The target was a bacterial GntR family transcriptional regulator.

Target sequence: MAMAAAAGTAGGGIVPGQEGPVLGGPVIQIPDAAAVKRAVLDRLRRAITVGEMPPGSRLRQTQLAAALGVSRMPVRDAISDLVAEGLAVPASGGGAVVSALSQQDMHDVYAVRATLEVFVVRELAGAVGSEQIRQLRSICLRSKKLIANDQREALTALDKEFHWALYRATGNRFLESALTPMWAQVDRIMYQILQMQDYIYLAWDEHAAIVDAIEDQDPDAAGRLMQLHLHRAAERLIEEAG

Starting binder sequence: MSSSRRTIREQLIAALAQIIKKAMEQLEDDDDMDEKTRKSYIKIIEAALAIIVVLIRRAAADRFDDDDDDDDDEDDR

The predicted pose of the binder on its target:
Amino acid sequence: MAMAAAAGTAGGGIVPGQEGPVLGGPVIQIPDAAAVKRAVLDRLRRAITVGEMPPGSRLRQTQLAAALGVSRMPVRDAISDLVAEGLAVPASGGGAVVSALSQQDMHDVYAVRATLEVFVVRELAGAVGSEQIRQLRSICLRSKKLIANDQREALTALDKEFHWALYRATGNRFLESALTPMWAQVDRIMYQILQMQDYIYLAWDEHAAIVDAIEDQDPDAAGRLMQLHLHRAAERLIEEAG
Amino acid sequence: MSSSRRTIREQLIAALAQIIKKAMEQLEDDDDMDEKTRKSYIKIIEAALAIIVVLIRRAAADRFDDDDDDDDDEDDR
């Protein structure tokens, strides 16, 4: 954010009618409004994902703009994107609230995930190359240090990296498109529920077994192992009923 | 929150529909596609449709549960 910080510091330096470099003078860069909106969106998405803004929290434009040190427009645009991603729902009066994620919603997300990801690993077991296997094994190997150091948040990020490496290894960009909106909800589930449990450590033996089955060119075993892996994750989603 | 649950389910269906649309566009637009790649697109379309059916059936079941709370009369059957 060095350019954004410089633009924020030079916020009073943006002069109407000054559109580009002047002859013989220093070049003044106009802040990228899309970059400000992306930063606001990323910050709000992270707050929702990690539970800093729990379900039912109101996304009040004026308060968020003041807290983030930006105008209301990038906040309004970011909230619109959060609604499109399913992380917020519109409220009366033009605001939004952080969406709820019920137990049934979480199971629906994992049912969709299981169907698509079983397909992914079956296809890979028929066509994967050695470079893709090395990448997947490198990710699994990196988990060992994180497990030893009790790095739950980093393991959660590495879990996402593993699954996205599987998707990319198919060469099928439509899988990424289908899975991207769903991963807003998967991230919430992982950060707020699953990483708090032993699952975040135990899953890595399951990941390694899936890679073994892919390398062995056994699509039936790869599919069964992925199905079981995601079923075990879904079983942990009912512990909220305590 | 019935509207929150409906919103997430609708977004899952929309994502799956987008996959189907894009895969069908590829099948129609690429005359030089090899048979393995063609089969892969067809499999994705079939998987996405199957999930959409499941999600639609769950949405209908939730509607019946919500609508039936007010009618306790069994004699209409």
């Amino acid at each position: 954010m060095a350019m954004a910080a410089a633009a924020g510091t030079a916020g009073g330096g943006i002069v109407p009618g000054q559109e580009g470099p002047v002859l013989g003078g220093p070049v003044i860069q106009i802040p990228d409004a899309a970059a400000v909106k992306r930063a606001v969106l990323d910050r709000l998405r992270r707050a929702i994902t990690v539970g800093e803004m729990p379900p039912g929290s109101r996304l009040r434009q004026t308060q968020l703009a003041a807290a983030l040190g930006v105008s209301r427009m990038p906040v309004r645009d970011a909230i619109s994107d959060l609604v499109a991603e399913g992380l917020a729902v519109p409220a009366s009066g033009g605001g939004a609230v952080v969406s709820a994620l019920s137990q049934q919603d979480m199971h629906d997300v994992y049912a969709v995930r299981a169907t698509l990801e079983v397909f992914v690993v079956r296809e890979l077991a028929g066509a994967v190359g050695s470079e893709q296997i090395r990448q997947l094994r490198s990710i699994c190997l990196r988990s060992k240090k994180l497990i030893a150091n009790d790095q739950r948040e980093a393991l959660t990020a590495l879990d996402k990296e593993f699954h996205w490496a599987l998707y990319r290894a198919t060469g099928n960009r439509f899988l990424e498109s289908a899975l991207t909106p769903m991963w807003a909800q998967v991230d919430r589930i992982m950060y707020q529920i699953l990483q708090m449990q032993d699952y975040i450590y135990l899953a890595w033996d399951e990941h390694a077994a899936i890679v073994d089955a892919i390398e062995d060119q056994d699509p039936d075993a790869a599919g069964r192992l992925m199905q079981l892996h995601l079923h075990r994750a879904a079983e942990r989603l009912i512990e909220e009923a305590g | 929150m019935s509207s929150s649950r409906r919103t997430i389910r609708e977004q899952l269906i929309a994502a799956l529909a987008q996959i189907i649309k894009k895969a069908m566009e590829q099948l129609e637009d690429d005359d030089d596609m090899d048979e393995k790649t063609r089969k892969s697109y067809i499999k994705i379309i079939e998987a996405a449709l199957a999930i959409i059916v499941v999600l639609i059936r769950r949405a209908a079941a939730d509607r019946f549960d919500d609508d039936d709370d007010d009618d306790d009369d069994e004699d209409d059957r």

All structures and binding outcomes described here were computed, and none was measured.

## Trial 1: Y41E

With Y41E, predicted binding was weaker than for the starting design, which was retained. Y41, in the binder's second helix, had rested against target F174, whereas the variant could not be placed reliably on the target. A charged carboxylate was probably a poor substitute for an aromatic ring beside phenylalanine.

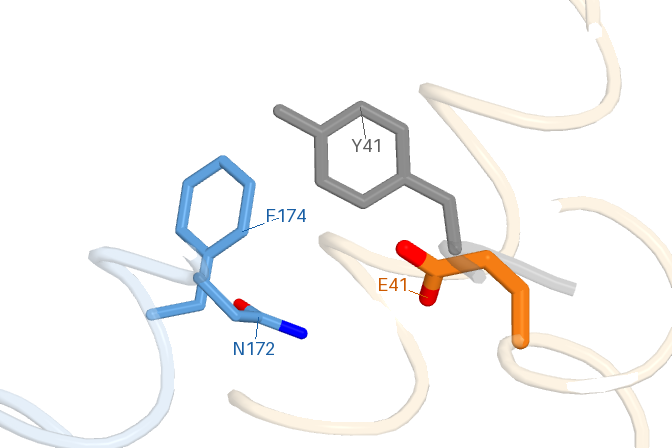
Y41E near target N172 and F174, with the old side chain in gray, the new one in orange and target residues in blue. The close-ups each come from a single predicted structure, whose polar contacts are dashed; the text follows the consensus of the predictions, so the two can differ.

## Trial 2: I8L

I8L lowered predicted affinity and was discarded. In the binder's first helix, I8 had lain against target D105 and Q185; with leucine, the modelled arrangement became uncertain. The two side chains match in size and hydrophobicity, so this site may be sensitive to where the side chain branches.

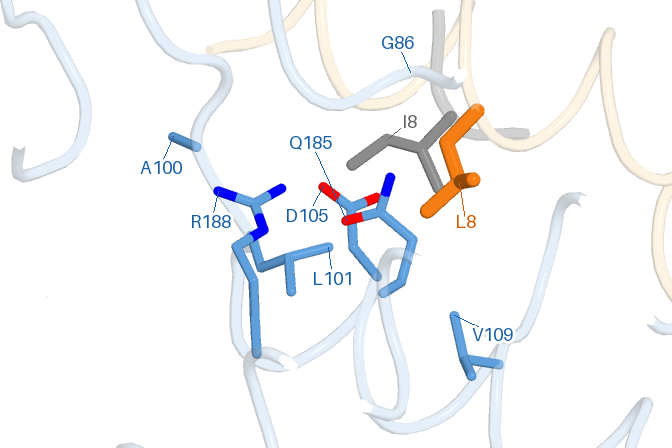
I8L amid target residues including L101, D105 and Q185.

## Trial 3: R9P

Predicted affinity fell with R9P, and the starting design stood. Binder R9 had formed a salt bridge with target D108, and the variant gave no dependable model of the complex. Proline both removes the charge and tends to disrupt helices, and either effect could have been responsible.

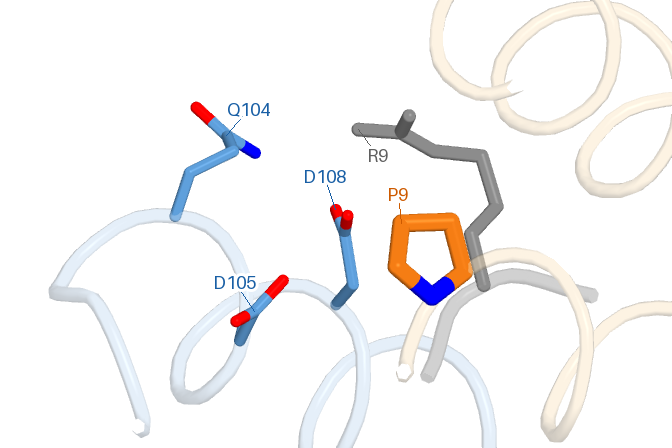
R9P with target Q104, D105 and D108.

## Trial 4: K22M

K22M made predicted binding stronger and became the best design so far. Like the lysine, M22 in the first helix lay against target F174, and its uncharged, flexible side chain plausibly suited the ring better. Elsewhere, binder I19 gained contact with target L175, while binder Q11 lost hydrogen bonds to the backbone of target V83 and G86.

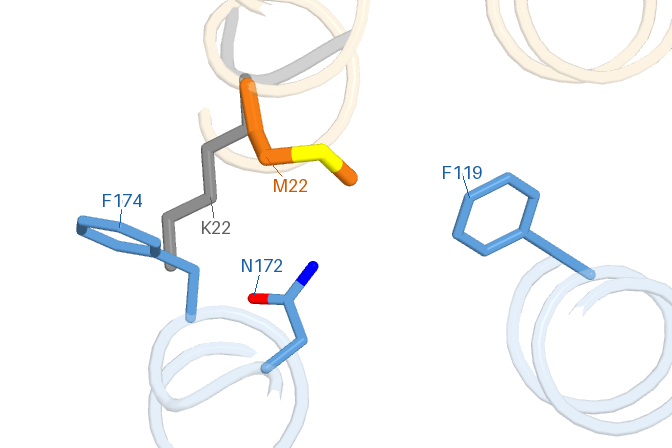
K22M near target F119, N172 and F174, with the old binder superimposed on the new pose.

## Trial 5: I44Y and L55Y

When I44Y and L55Y were combined, predicted affinity fell sharply, and neither was kept. In the second helix, binder I44 had contacted target T115 and F119, and binder L55 had contacted target D108. The variant's position on the target was unresolved. The larger rings may have crowded the interface, but their separate effects were unknown.

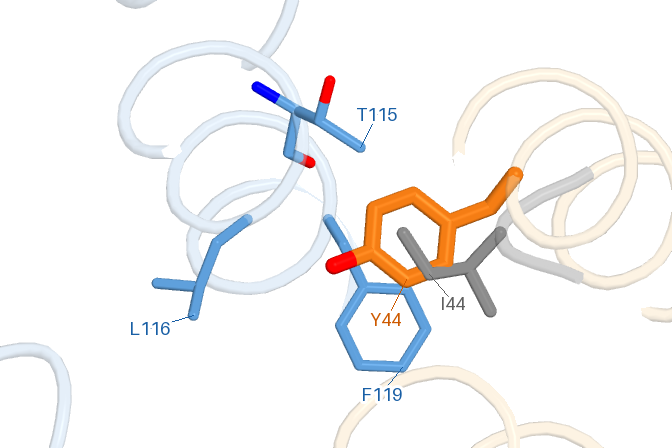
I44Y with target T115, L116 and F119.

## Trial 6: T7I and I44L

When T7I and I44L were combined, predicted affinity rose sharply, and both entered the best design so far. Binder T7 had only grazed target V83 and G86, whereas I7 settled against G86 and V89, a surface likely to suit a nonpolar side chain. Binder L44 kept the contact with target F119 but not T115, and binder S40 also reached F119. The gain could not be assigned to either replacement alone.

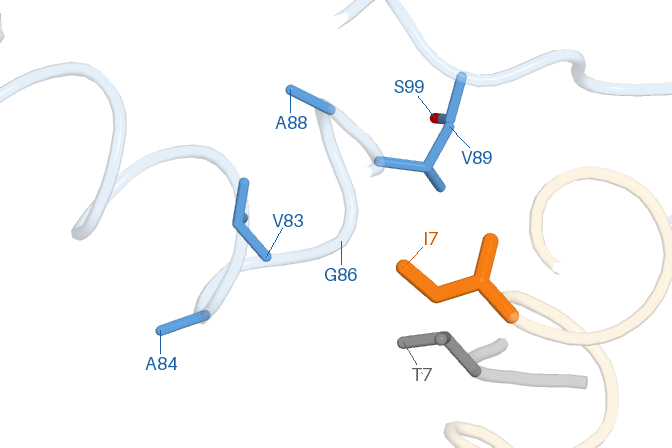
T7I amid target residues including V83, G86 and V89.

## Trial 7: I7V

I7V left predicted affinity essentially unchanged, so isoleucine was retained. Valine met the same target residues, G86 and V89, although binder S40 lost contact with target F119. The smaller branched, nonpolar side chain apparently covered this patch adequately.

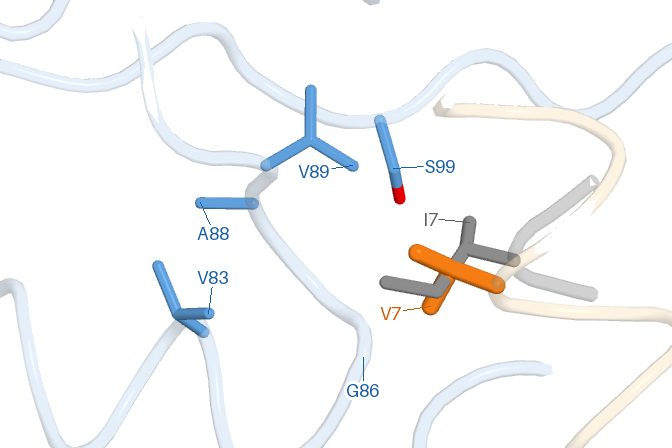
I7V near target V83, G86 and V89.

## Trial 8: R58K

R58K gave weaker predicted binding than the best design so far and was dropped. In the second helix, binder R58 had formed a salt bridge with target D108 and leaned on target Q104. Lysine preserved only the salt bridge, suggesting that arginine's reach and broad guanidinium group contributed something beyond charge.

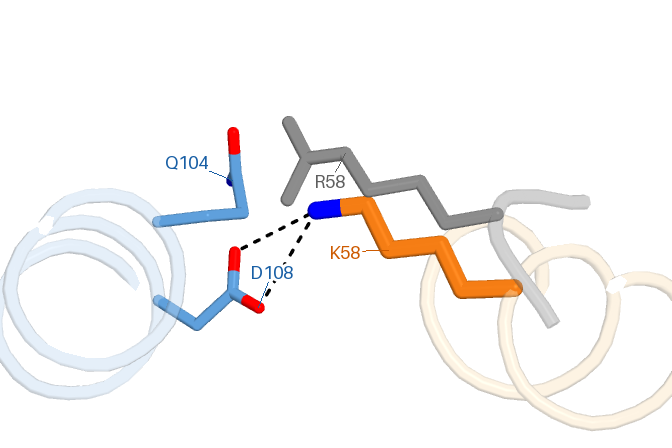
R58K with target Q104 and D108.

## Trial 9: L44E and A47I

After L44E and A47I, predicted affinity fell, and the pair was set aside. Binder E44 still lay against target F119, and I47, like the alanine before it, scarcely reached target T115. The binder shifted: its L16 met target T115, and its I19 and M22 met F119. Meanwhile, binder S4 lost its hydrogen bond to the target A100 backbone, and binder I8 and I19 left target D105 and A178, respectively. A charge beside F119 may have been unfavorable, although A47I could also have contributed.

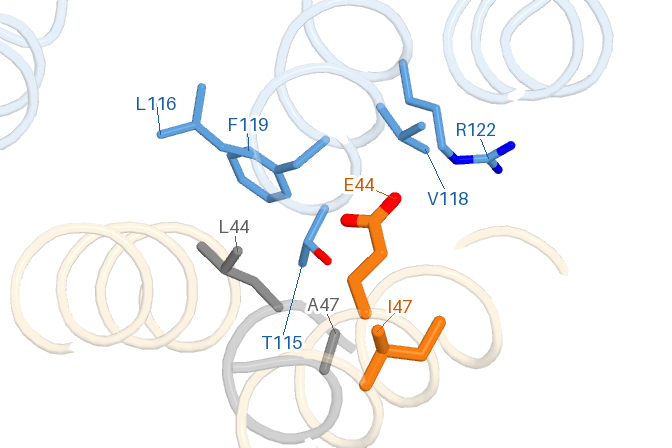
L44E and A47I near target T115, L116, F119 and R122.

## Trial 10: I8V and L44Y

I8V together with L44Y produced much weaker predicted binding, and neither was adopted. Binder I8 had contacted target D105 and Q185, and binder L44 had contacted target F119; the variant could not be positioned with any certainty. Both designs carrying Y44 fared this way, hinting at excess bulk, but each included another replacement.

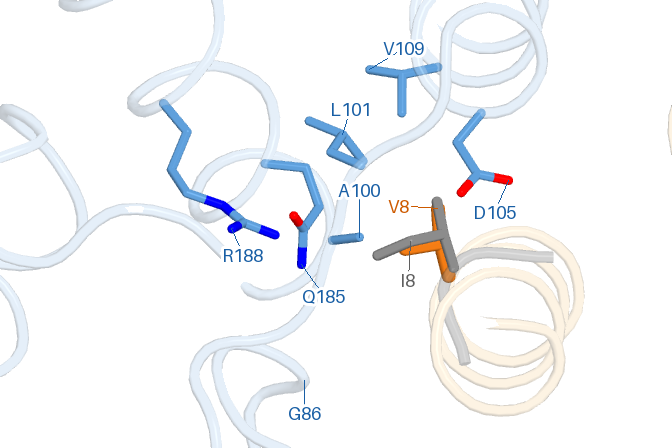
I8V amid target residues including L101, D105 and Q185.

## Trial 11: L44K

L44K caused a large fall in predicted affinity, so leucine stayed. Binder L44 had rested on target F119, and with lysine no trustworthy arrangement emerged. This isolated replacement, consistent with the earlier glutamate variant, suggested that the site disfavored charge, even with the acidic target E123 nearby.

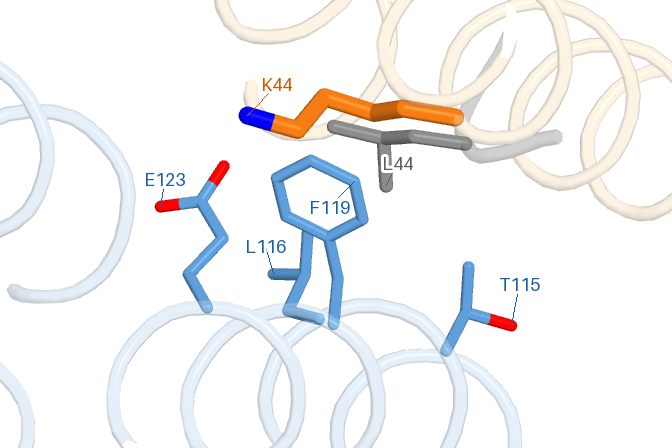
L44K with target T115, L116, F119 and E123.

## Trial 12: S3L

Predicted binding was about the same with S3L, which was not carried forward. Near the start of the first helix, serine had barely reached target V89, while leucine made fuller contact with it. Added packing at this edge of the interface seemed to count for little.

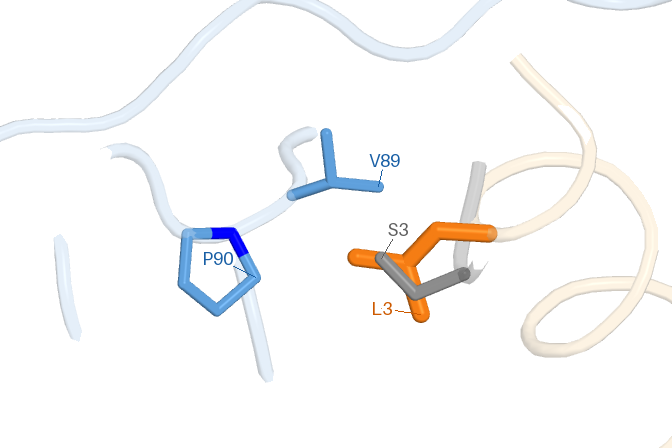
S3L with target V89 and P90.

## Trial 13: L12G and L55Y

With L12G and L55Y, predicted binding was far weaker, and both were discarded. Binder L12 had nestled among target D108, V109, V112 and M182, whereas glycine only brushed V112 and M182. Binder Y55 kept the contact with target D108, hydrogen-bonded to its backbone and reached V112. Among other changes, binder I51 moved from target V112 to A111, and binder L16 met target T115. Glycine probably left a cavity and loosened the first helix, outweighing any new contacts, although its effect was not isolated.

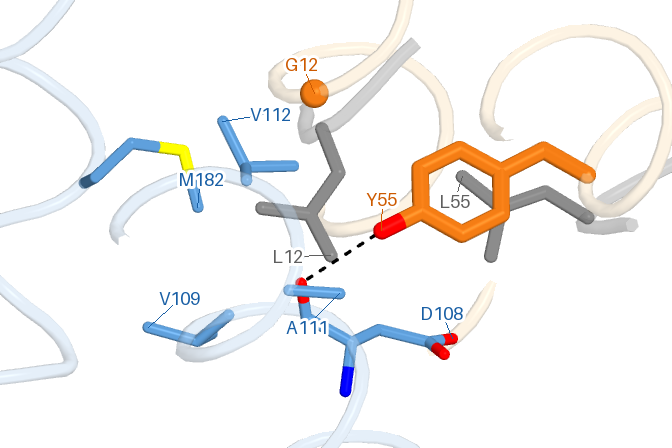
L12G and L55Y with target D108, V109, A111, V112 and M182.

## Trial 14: Q11M

Predicted affinity rose with Q11M, which joined the best design so far. In the first helix, Q11 had hydrogen-bonded to the backbone of target E85. Methionine instead lay against target E85, P181 and M182, and binder I8 gained contact with target G86. Covering the nonpolar proline and methionine appeared to be worth more than the lost hydrogen bond.

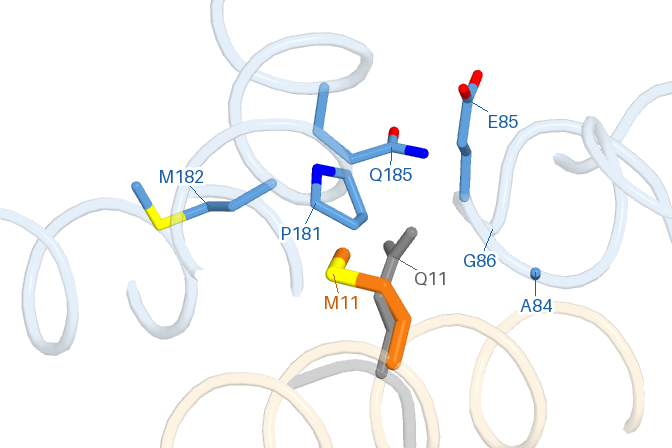
Q11M amid target residues including E85, P181 and M182.

## Trial 15: S3Q

S3Q made no appreciable difference to predicted affinity, and serine was kept. Glutamine reached target V89 more fully than serine had, while binder I8 and S40 lost contact with target G86 and F119, respectively. As with leucine, a longer side chain here brought no evident benefit.

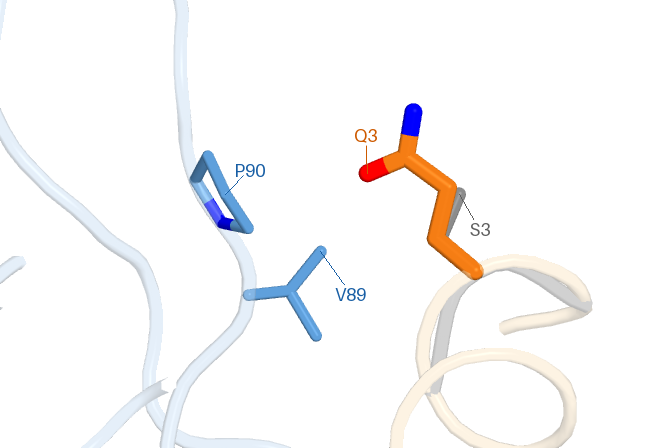
S3Q with target V89 and P90.

## Trial 16: I7Y

With I7Y, predicted binding was weaker, and the replacement was dropped. Binder I7 had sat against target G86 and V89; tyrosine kept V89 and reached V83 and P90, but left G86. Since valine had been tolerated, a compact side chain probably fitted beside G86 better than a large ring.

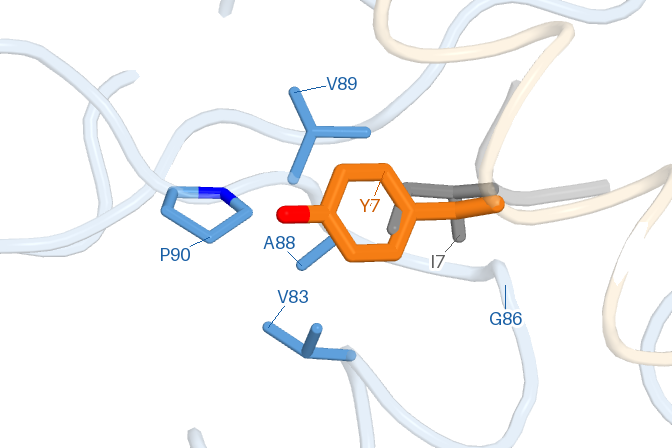
I7Y with target V83, G86, A88, V89 and P90.

## Final design and target preferences

The best design overall carried T7I, Q11M, K22M and I44L. Its predicted binding was much stronger than that of the starting design, and its interface was modelled with confidence.

Final binder sequence: MSSSRRIIREMLIAALAQIIKMAMEQLEDDDDMDEKTRKSYIKLIEAALAIIVVLIRRAAADRFDDDDDDDDDEDDR

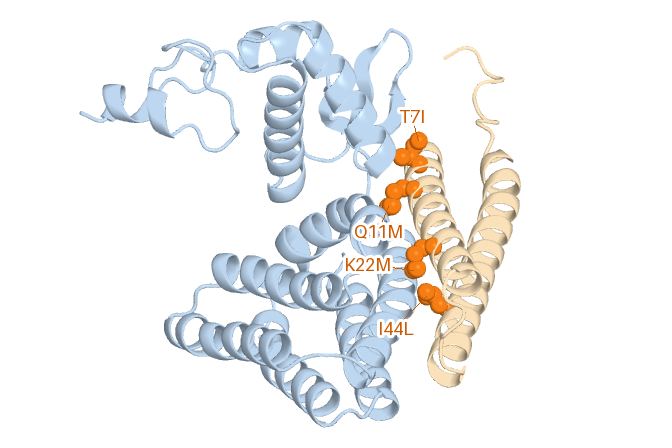
The final complex, with the target in pale blue, the binder in pale orange and side chains that differ from the start as orange spheres.

The predictions favored a largely nonpolar face on the binder's first helix: isoleucine or valine at position 7 against target G86 and V89, isoleucine at 8 against G86, L101 and D105, methionine at 11 against P181 and M182, and methionine at 22 against F174. Between these, binder L12 lay against target V109, V112 and M182, and binder I19 against target L116, L175 and A178, though neither was varied alone.

On the second helix, the predictions favored a medium-sized aliphatic side chain such as leucine at 44 and tyrosine over glutamate at 41, both against target F119 in the final model. Arginine was preferred to lysine at 58, where it met target Q104 and D108. Binder I51 and L55 lay between these sites, against target V112 and T115 and against D108, respectively.

The predictions argued against charged side chains in place of binder Y41, L44 or M22, and against tyrosine at 7, leucine at 8 and proline at 9. Glycine at 12 and tyrosine at 44 or 55 were suspect, but only from paired replacements. Position 3 tolerated polar and nonpolar side chains alike, with no predicted gain from extra contact.